# Tuning a minibinder against ApaG

The target is the protein ApaG from Pseudomonadota: MDSFTTKTYSEITHAIRVSATPFFIDEESSHEQSQYLWAYQIRIENLSPHEVQLKRRHWEILDAYGHKQLIDGDGIIGQQPTIKPGDAIEYTSSAPLPTPSGVMQGYYVMVSNTGEELEVTIPAFSLDSPYQARIIN

The starting design is a minibinder of 85 residues: VSEETKEIVKELAEKVLEKIKEEDPDIELKEVYVIEDEDIPDDELEFIGVLKKGKKTFVFYARAKYNPDKEKYDYEAIFSELKLN

This is the structural model for those sequences.
């Protein structure tokens, strides 16, 4: 059993807190084949006085070659959940890259019970692995 | 993260694993991630375990809080399968 560290990235937009905790899945990765897999846990906490429904997601994934992958889709993991004031949801998903490092960021589109459409930021977070190049000054 | 903290987390992760093995005795704990966050209180720990059972990958998310009366950490964890696309 190997032991590593990660951290939680967080940002608040329109009184909605989005937190992301990435972690490398060494057992599903192959450095020899340039196949690297991360999982990331997302927590979305509604700190506003309004019920919101998650409608769409947009992700930008940048690999170490500078190649950007865009993901636009409805909901998360097949659902468009509603989050009541003071409540939170969590989900975990994965991201494969051809490089041992990268960056993810994006936003959710939510609709409040007032009918207002909100763009809620997903904080940028680094995808780090034991195989990535170190920064040398 | 201190080496002492990493050792405490490894011990707690093994206890979480023992509970999981009650239902899934062949599962193996492969990786443990200590979560670094300034907002985590000094008497609390958060960590992630990555587990394998055959070709399937599972994760647990755990929180622990030191109980000074017991001189032990109380802990809880949520266990689920990681669906790989």
């Amino acid at each position: 059993m190997d032991s590593f560290t990660t951290k939680t990235y967080s940002e608040i937009t329109h009184a909605i807190r989005v937190s992301a905790t990435p972690f490398f899945i060494d057992e599903e990765s192959s450095h020899e084949q340039s196949q690297y897999l991360w999982a990331y846990q997302i927590r979305i906490e509604n700190l506003s006085p309004h019920e919101v429904q998650l409608k769409r997601r947009h992700w930008e994934i940048l690999d170490a070659y500078g190649h950007k992958q865009l993901i636009d889709g409805d909901g998360i993991i097949g659902q468009q959940p509603t989050i009541k004031p003071g409540d939170a949801i969590e989900y975990t998903s994965s991201a494969p890259l051809p490089t041992p490092s990268g960056v993810m960021q994006g936003y959710y589109v939510m609709v409040s019970n007032t009918g207002e459409e909100l763009e809620v930021t997903i904080p940028a977070f680094s995808l780090d692995s034991p195989y990535q190049a170190r920064i040398i000054n | 993260v201190s080496e002492e903290t990493k050792e405490i987390v490894k011990e707690l992760a093994e206890k979480v694993l023992e509970k999981i093995k009650e239902e899934d005795p062949d599962i193996e704990l492969k990786e443990v991630y200590v979560i670094e966050d300034e907002d985590i209180p000094d008497d609390e720990l958060e960590f992630i375990g990555v587990l394998k059972k055959g070709k399937k990958t599972f994760v647990f998310y755990a929180r622990a809080k030191y109980n000074p009366d017991k001189e032990k950490y109380d802990y809880e964890a949520i266990f689920s399968e990681l669906k790989l696309n």

The binder's first strand pairs, backbone to backbone, with ApaG's N-terminal segment. Its sheet covers a hydrophobic patch around target Phe23 and Ile25, beside an acidic target loop of Asp26, Glu27 and Glu28. All structures and outcomes here are computed, not measured, and real binding may differ.

Each variant adds mutations to the template, the best binder design so far.

## The first strand and outlying positions

I35M is a poorer predicted binder than the starting design. Both side chains rest against target Thr21, but with methionine, binder Lys30 and Glu31 lose hydrogen bonds to the backbones of target Asp2 and Asp26. The longer side chain may shift the first strand, outweighing new contacts elsewhere.

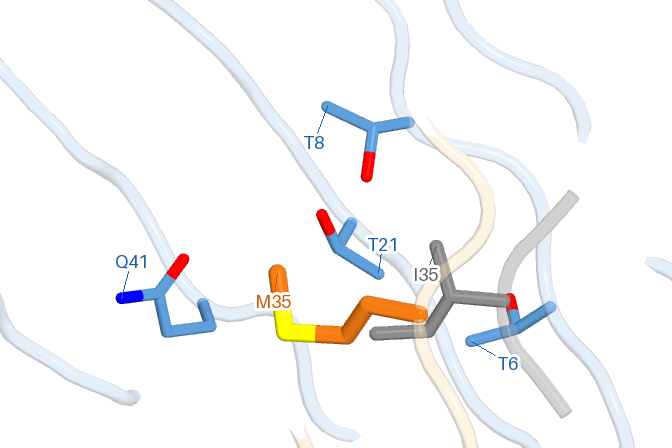
I35M, with the old side chain gray, the new one orange, and target Thr6, Thr8, Thr21 and Gln41 blue. Only one of the repeated predictions is pictured each time, with dashes for its possible hydrogen bonds; the discussion ignores those that don't recur across predictions.

E76S leaves predicted binding about the same and is not kept. Neither glutamate nor serine at this fourth-strand position makes lasting contact with ApaG.

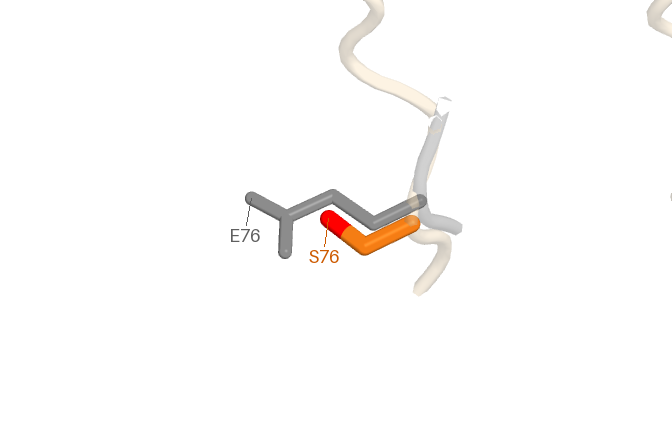
E76S, with no target residue near enough to draw.

K15E+F79L is expected to be a stronger binder and becomes the template. Position 15 lies in the first helix and 79 in the fourth strand. Neither engages the target before or after, so the contacts do not explain the gain.

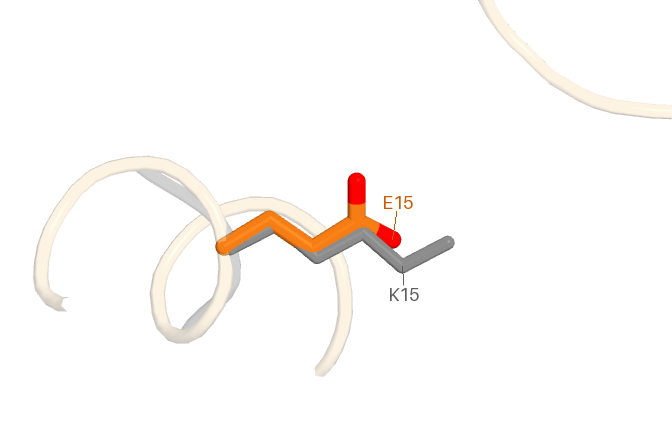
K15E, with no target residue within drawing range.

E31Q+N85Q is a better predicted binder, and both mutations carry forward. Binder Glu31 held a negative charge beside target Asp26 and Glu27; glutamine removes it and hydrogen bonds to the backbones of target Phe24 and Asp26. Residue 85 only grazes target Ser94 in either form, making position 31 the likelier cause, though the pair does not isolate it.

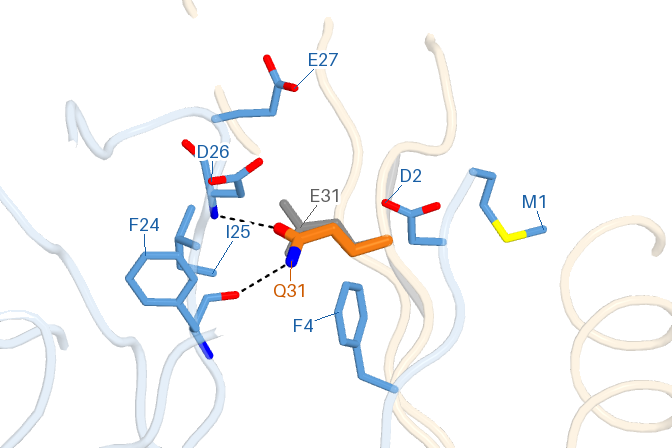
E31Q among target Phe4, Phe24, Asp26 and Glu27.

K30E+I48L is expected to be a much weaker binder and is dropped. In the second strand, leucine touches target Phe23 as isoleucine did. Position 30 stays against target Glu27 but turns from positive to negative, so repulsion is plausible, although leucine's different shape could contribute.

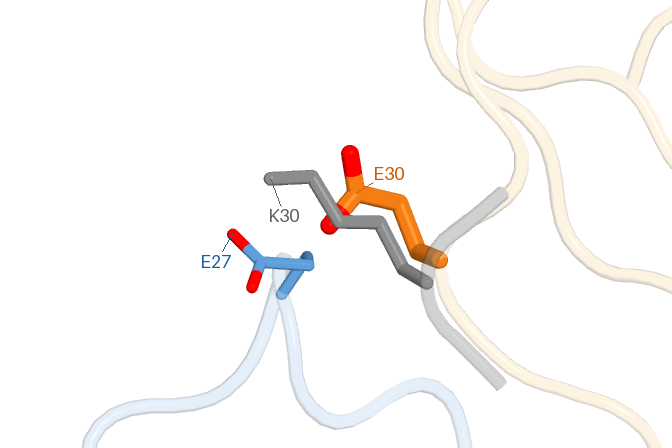
K30E beside target Glu27.

## The helix, the acidic rim and the binder's tail

K6E makes little difference to predicted binding, and the template stands. The helix lysine only brushes target Ser3 and Thr5, and glutamate brushes Ser3 alone, so there seems little to lose.

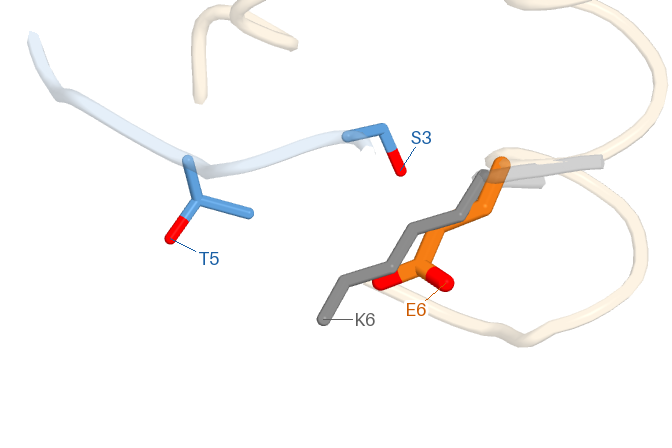
K6E near target Ser3 and Thr5.

K6Q+K52N is predicted to bind about as well as the template and is set aside. Binder Gln6 remains peripheral. In the second strand, Asn52 keeps lysine's contact with target Glu27 but gives up the salt bridge to Glu28, suggesting that this bridge is dispensable.

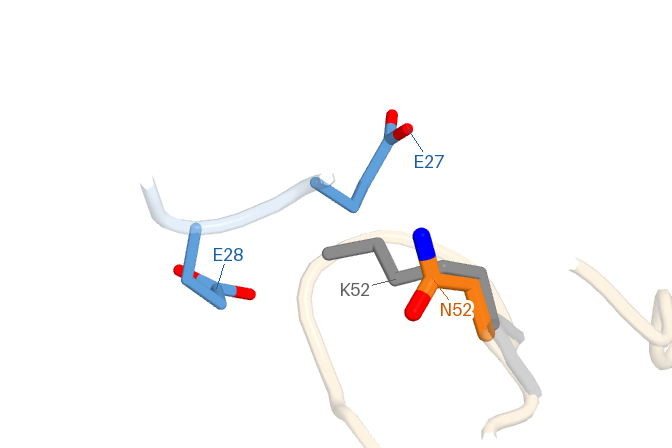
K52N beside target Glu27 and Glu28.

L82M+K83E, in the binder's tail, gives a poorer predicted binder. Leu82 nestles against target Ile25 and Ala39, whereas methionine only skims Ala39 and Thr92. Residue 83 hardly reaches target Ser94 either way, and binder Arg63 loses its salt bridge to target Glu90. Looser hydrophobic packing may be responsible, but the charge reversal cannot be excluded.

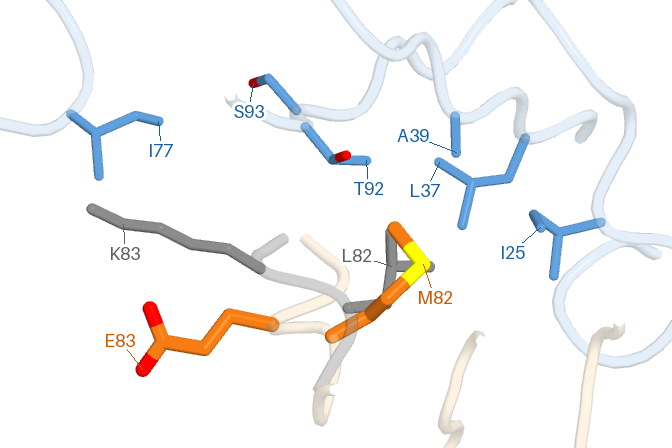
L82M+K83E with target Ile25, Leu37, Ala39 and Thr92.

With Q31V+L82E, the design is expected to be a far weaker binder. Val31 touches target Asp2 and Phe4, but its side chain cannot make glutamine's hydrogen bonds. Charged Glu82 abandons the hydrophobic contact with target Ile25 and Ala39, and binder Tyr33 no longer packs against target Phe24. Either mutation, or both, could be to blame.

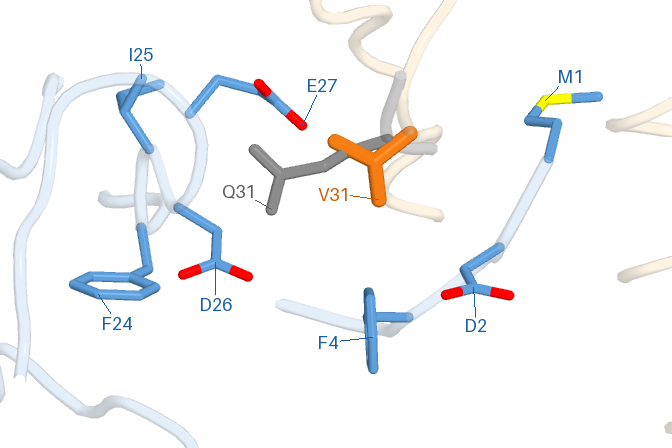
Q31V among target Asp2, Phe4, Phe24 and Asp26.

D37Y+K52R is about level with the template in predicted binding and is not adopted. Tyr37, in the loop after the first strand, lies more fully against target Thr8 than aspartate did. Arg52 preserves the salt bridge to target Glu28 while losing contact with Glu27.

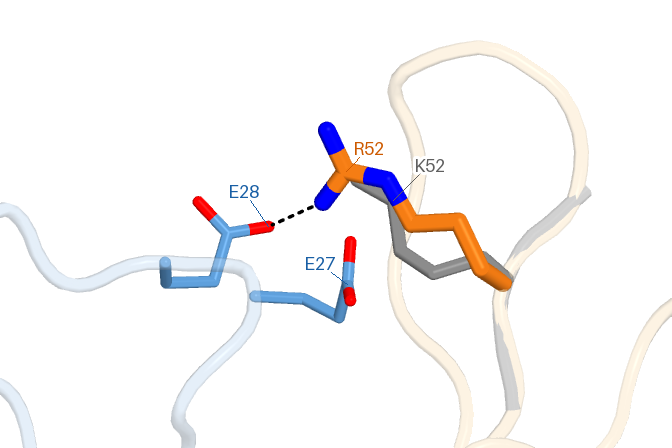
K52R next to target Glu27 and Glu28.

## Along the first strand

I35V is a better predicted binder and becomes the template. Valine, one carbon smaller, still meets target Thr21. Binder Tyr61 now reaches that threonine too, and binder Leu82 adds target Ser94, although Gln31 loses touch with target Phe4. Given the result with methionine, a compact, branched hydrophobic group may let the sheet settle more closely.

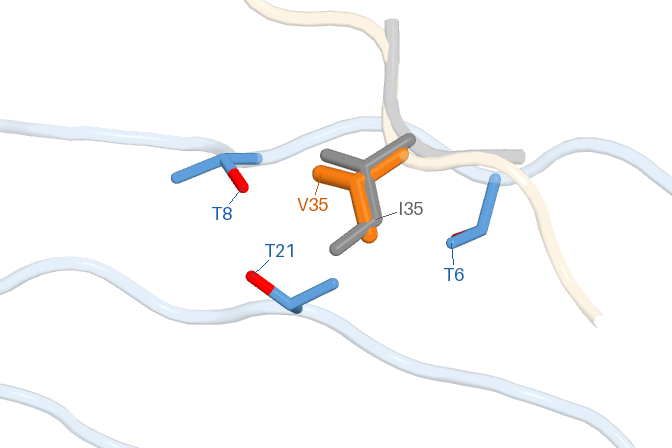
I35V with target Thr6, Thr8 and Thr21.

Q31R+D37Q is expected to be a weaker binder. Arg31 forms salt bridges with target Asp26 and Glu27 but forfeits the hydrogen bonds to the target backbone, while residue 37 stays against target Thr8. The contacts just gained by binder Tyr61 and Leu82 disappear. Complementary charge apparently does not make up for glutamine's fit.

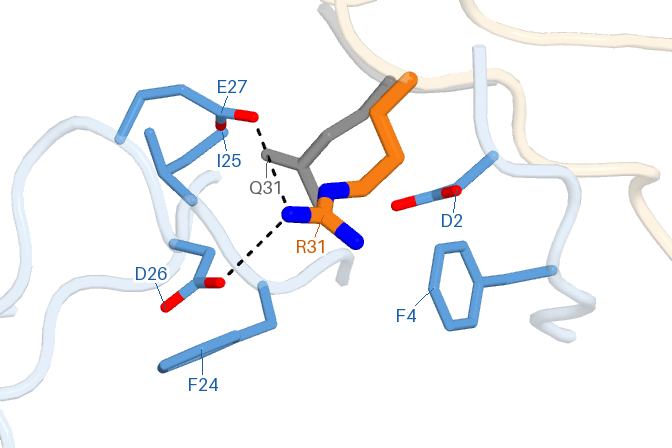
Q31R with target Phe4, Phe24, Asp26 and Glu27.

Q31E+K52R yields a poorer predicted binder. Glu31 loses glutamine's hydrogen bonds and returns a negative charge to the vicinity of target Asp26. Arg52 retains lysine's contacts with target Glu27 and Glu28, which points toward position 31 as the cause.

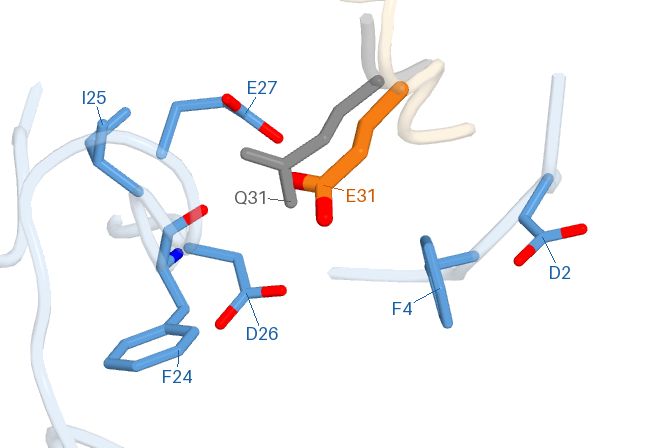
Q31E near target Phe4, Phe24 and Asp26.

K30V+Q31N is expected to be a weaker binder than the template. Val30 still touches target Glu27 but offers no positive charge. Asn31 keeps an amide, yet rests on target Phe4 without bonding to the backbones of Phe24 and Asp26, perhaps because it is one methylene too short.

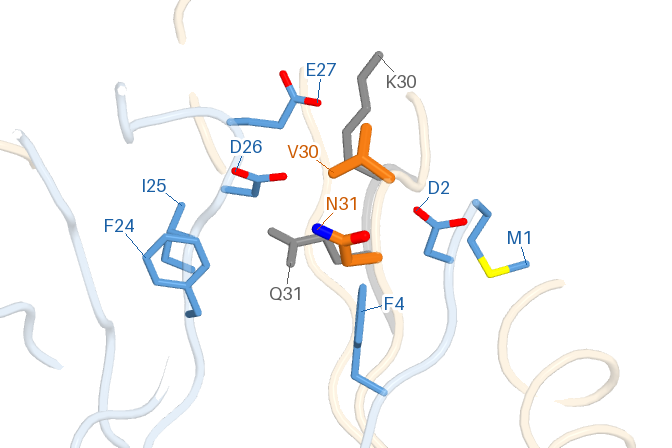
K30V+Q31N with target Phe4, Phe24, Asp26 and Glu27.

## The sheet face and its borders

R63N+L84F is a poorer predicted binder. In the third strand, Asn63 escapes arginine's proximity to the like-charged target Arg43 but loses the salt bridge to Glu90. Binder Phe84 adds contact with target Leu37, while its neighbours Leu82 and Lys83 let go of target Ser94, and binder Tyr61 shifts partners. The cost could lie in the lost bridge or the rearranged tail.

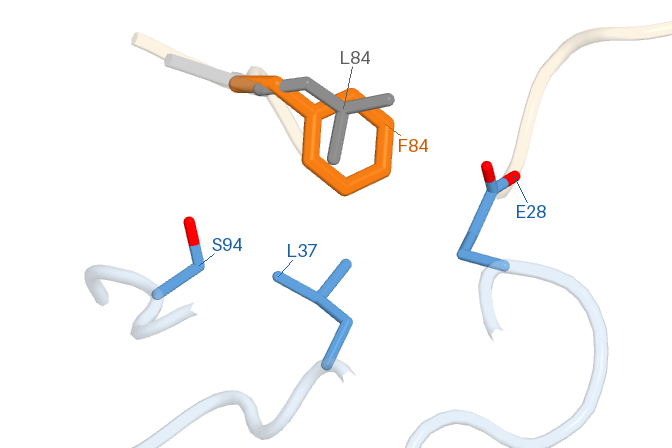
L84F with target Glu28, Leu37 and Ser94.

V59T leaves predicted binding essentially unchanged and is not retained. Threonine has nearly valine's shape and still lies against target Phe23, which may be why this third-strand site tolerates a hydroxyl.

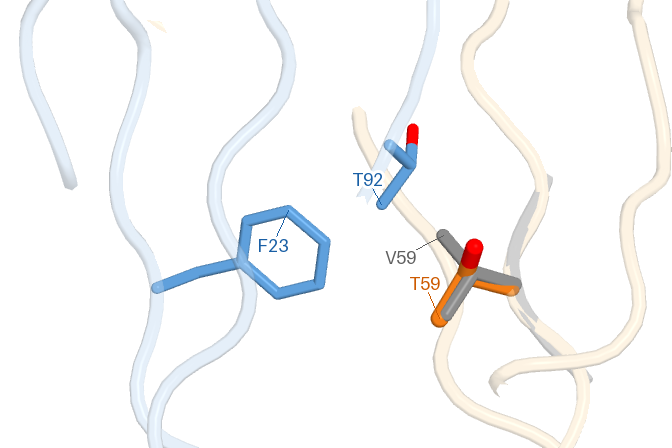
V59T beside target Phe23 and Thr92.

K10I+S80Q is expected to bind much like the template, which stays in place. Helix residue 10 trades target Met1 for Ser3, and fourth-strand residue 80 only grazes target Thr92 in either form. Binder Leu82 loses contact with target Ser94 at no evident cost.

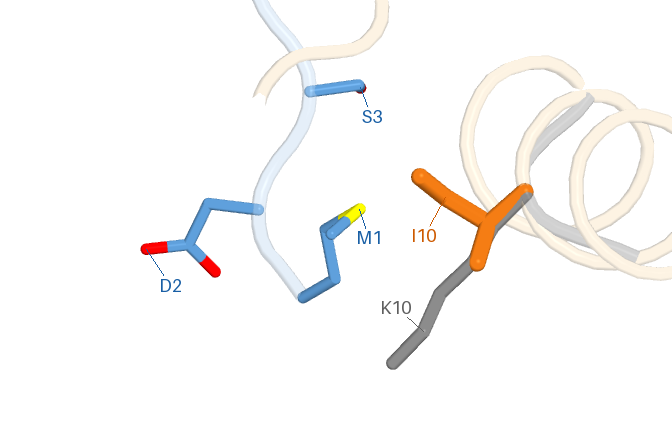
K10I near target Met1, Asp2 and Ser3.

V35S is a far poorer predicted binder. Serine hydrogen bonds to target Thr8 instead of covering Thr21, and binder Tyr61 also loses that contact. Smallness alone therefore seems insufficient: the position appears to need nonpolar bulk of about valine's size.

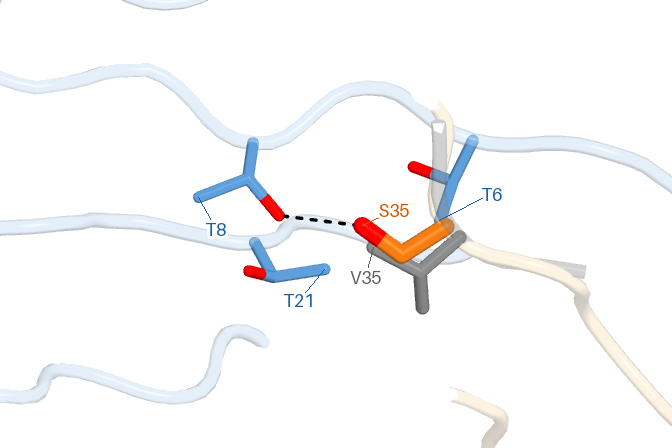
V35S with target Thr6, Thr8 and Thr21.

K52R+K83V brings no appreciable change in predicted binding and is left out. Arg52 keeps the salt bridge to target Glu28. Residue 83 bonds to target Ser94 through its own backbone, which valine can do as well as lysine.

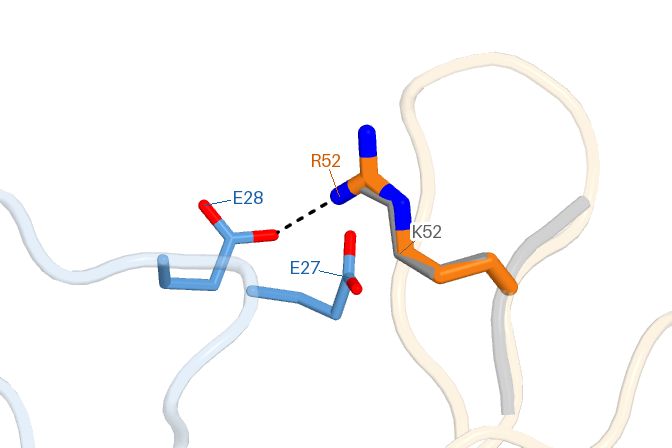
K52R alongside target Glu27 and Glu28.

## The whole interface

The best design carries K15E+E31Q+I35V+F79L+N85Q. It is a far better predicted binder than the start, and its interface is modelled with confidence.

Its sequence is: VSEETKEIVKELAEEVLEKIKEEDPDIELKQVYVVEDEDIPDDELEFIGVLKKGKKTFVFYARAKYNPDKEKYDYEAILSELKLQ

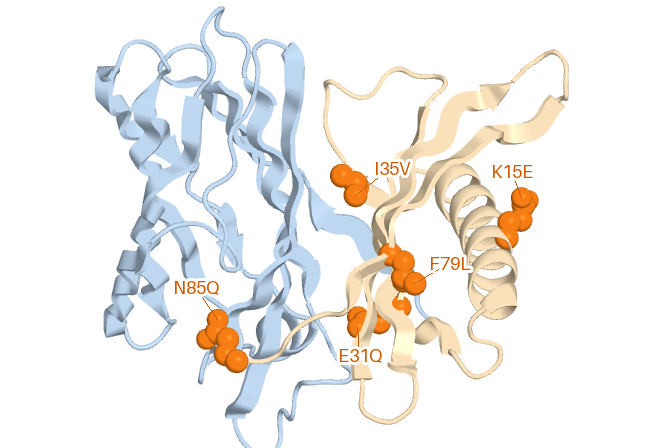
The final complex, with ApaG pale blue, the binder pale orange, and side chains that differ from the start as orange spheres.

The predictions favor a binder whose Val32, Val34 and Glu36 pair through their backbones with ApaG's N-terminal segment, while binder Tyr33, Ile48, Val50 and Val59 cover target Phe23. Much of this core was never varied, so its importance is inferred from the structure. The clearest preference is for a small, branched hydrophobic residue at binder position 35, against target Thr21: valine outranks isoleucine, while methionine and especially serine are best avoided.

Paired mutations suggest the rest, less certainly. The predictions favor glutamine at binder position 31, a neutral amide long enough to reach the backbones of target Phe24 and Asp26, and leucine at 82 against target Ile25 and Ala39. They also favor keeping binder Lys30 near target Glu27 and binder Arg63 near target Glu90. Binder positions 6, 10, 52, 76 and 80 tolerate the changes tried, as does 59, whereas acidic side chains at 30, 31 and 82 are ones to avoid.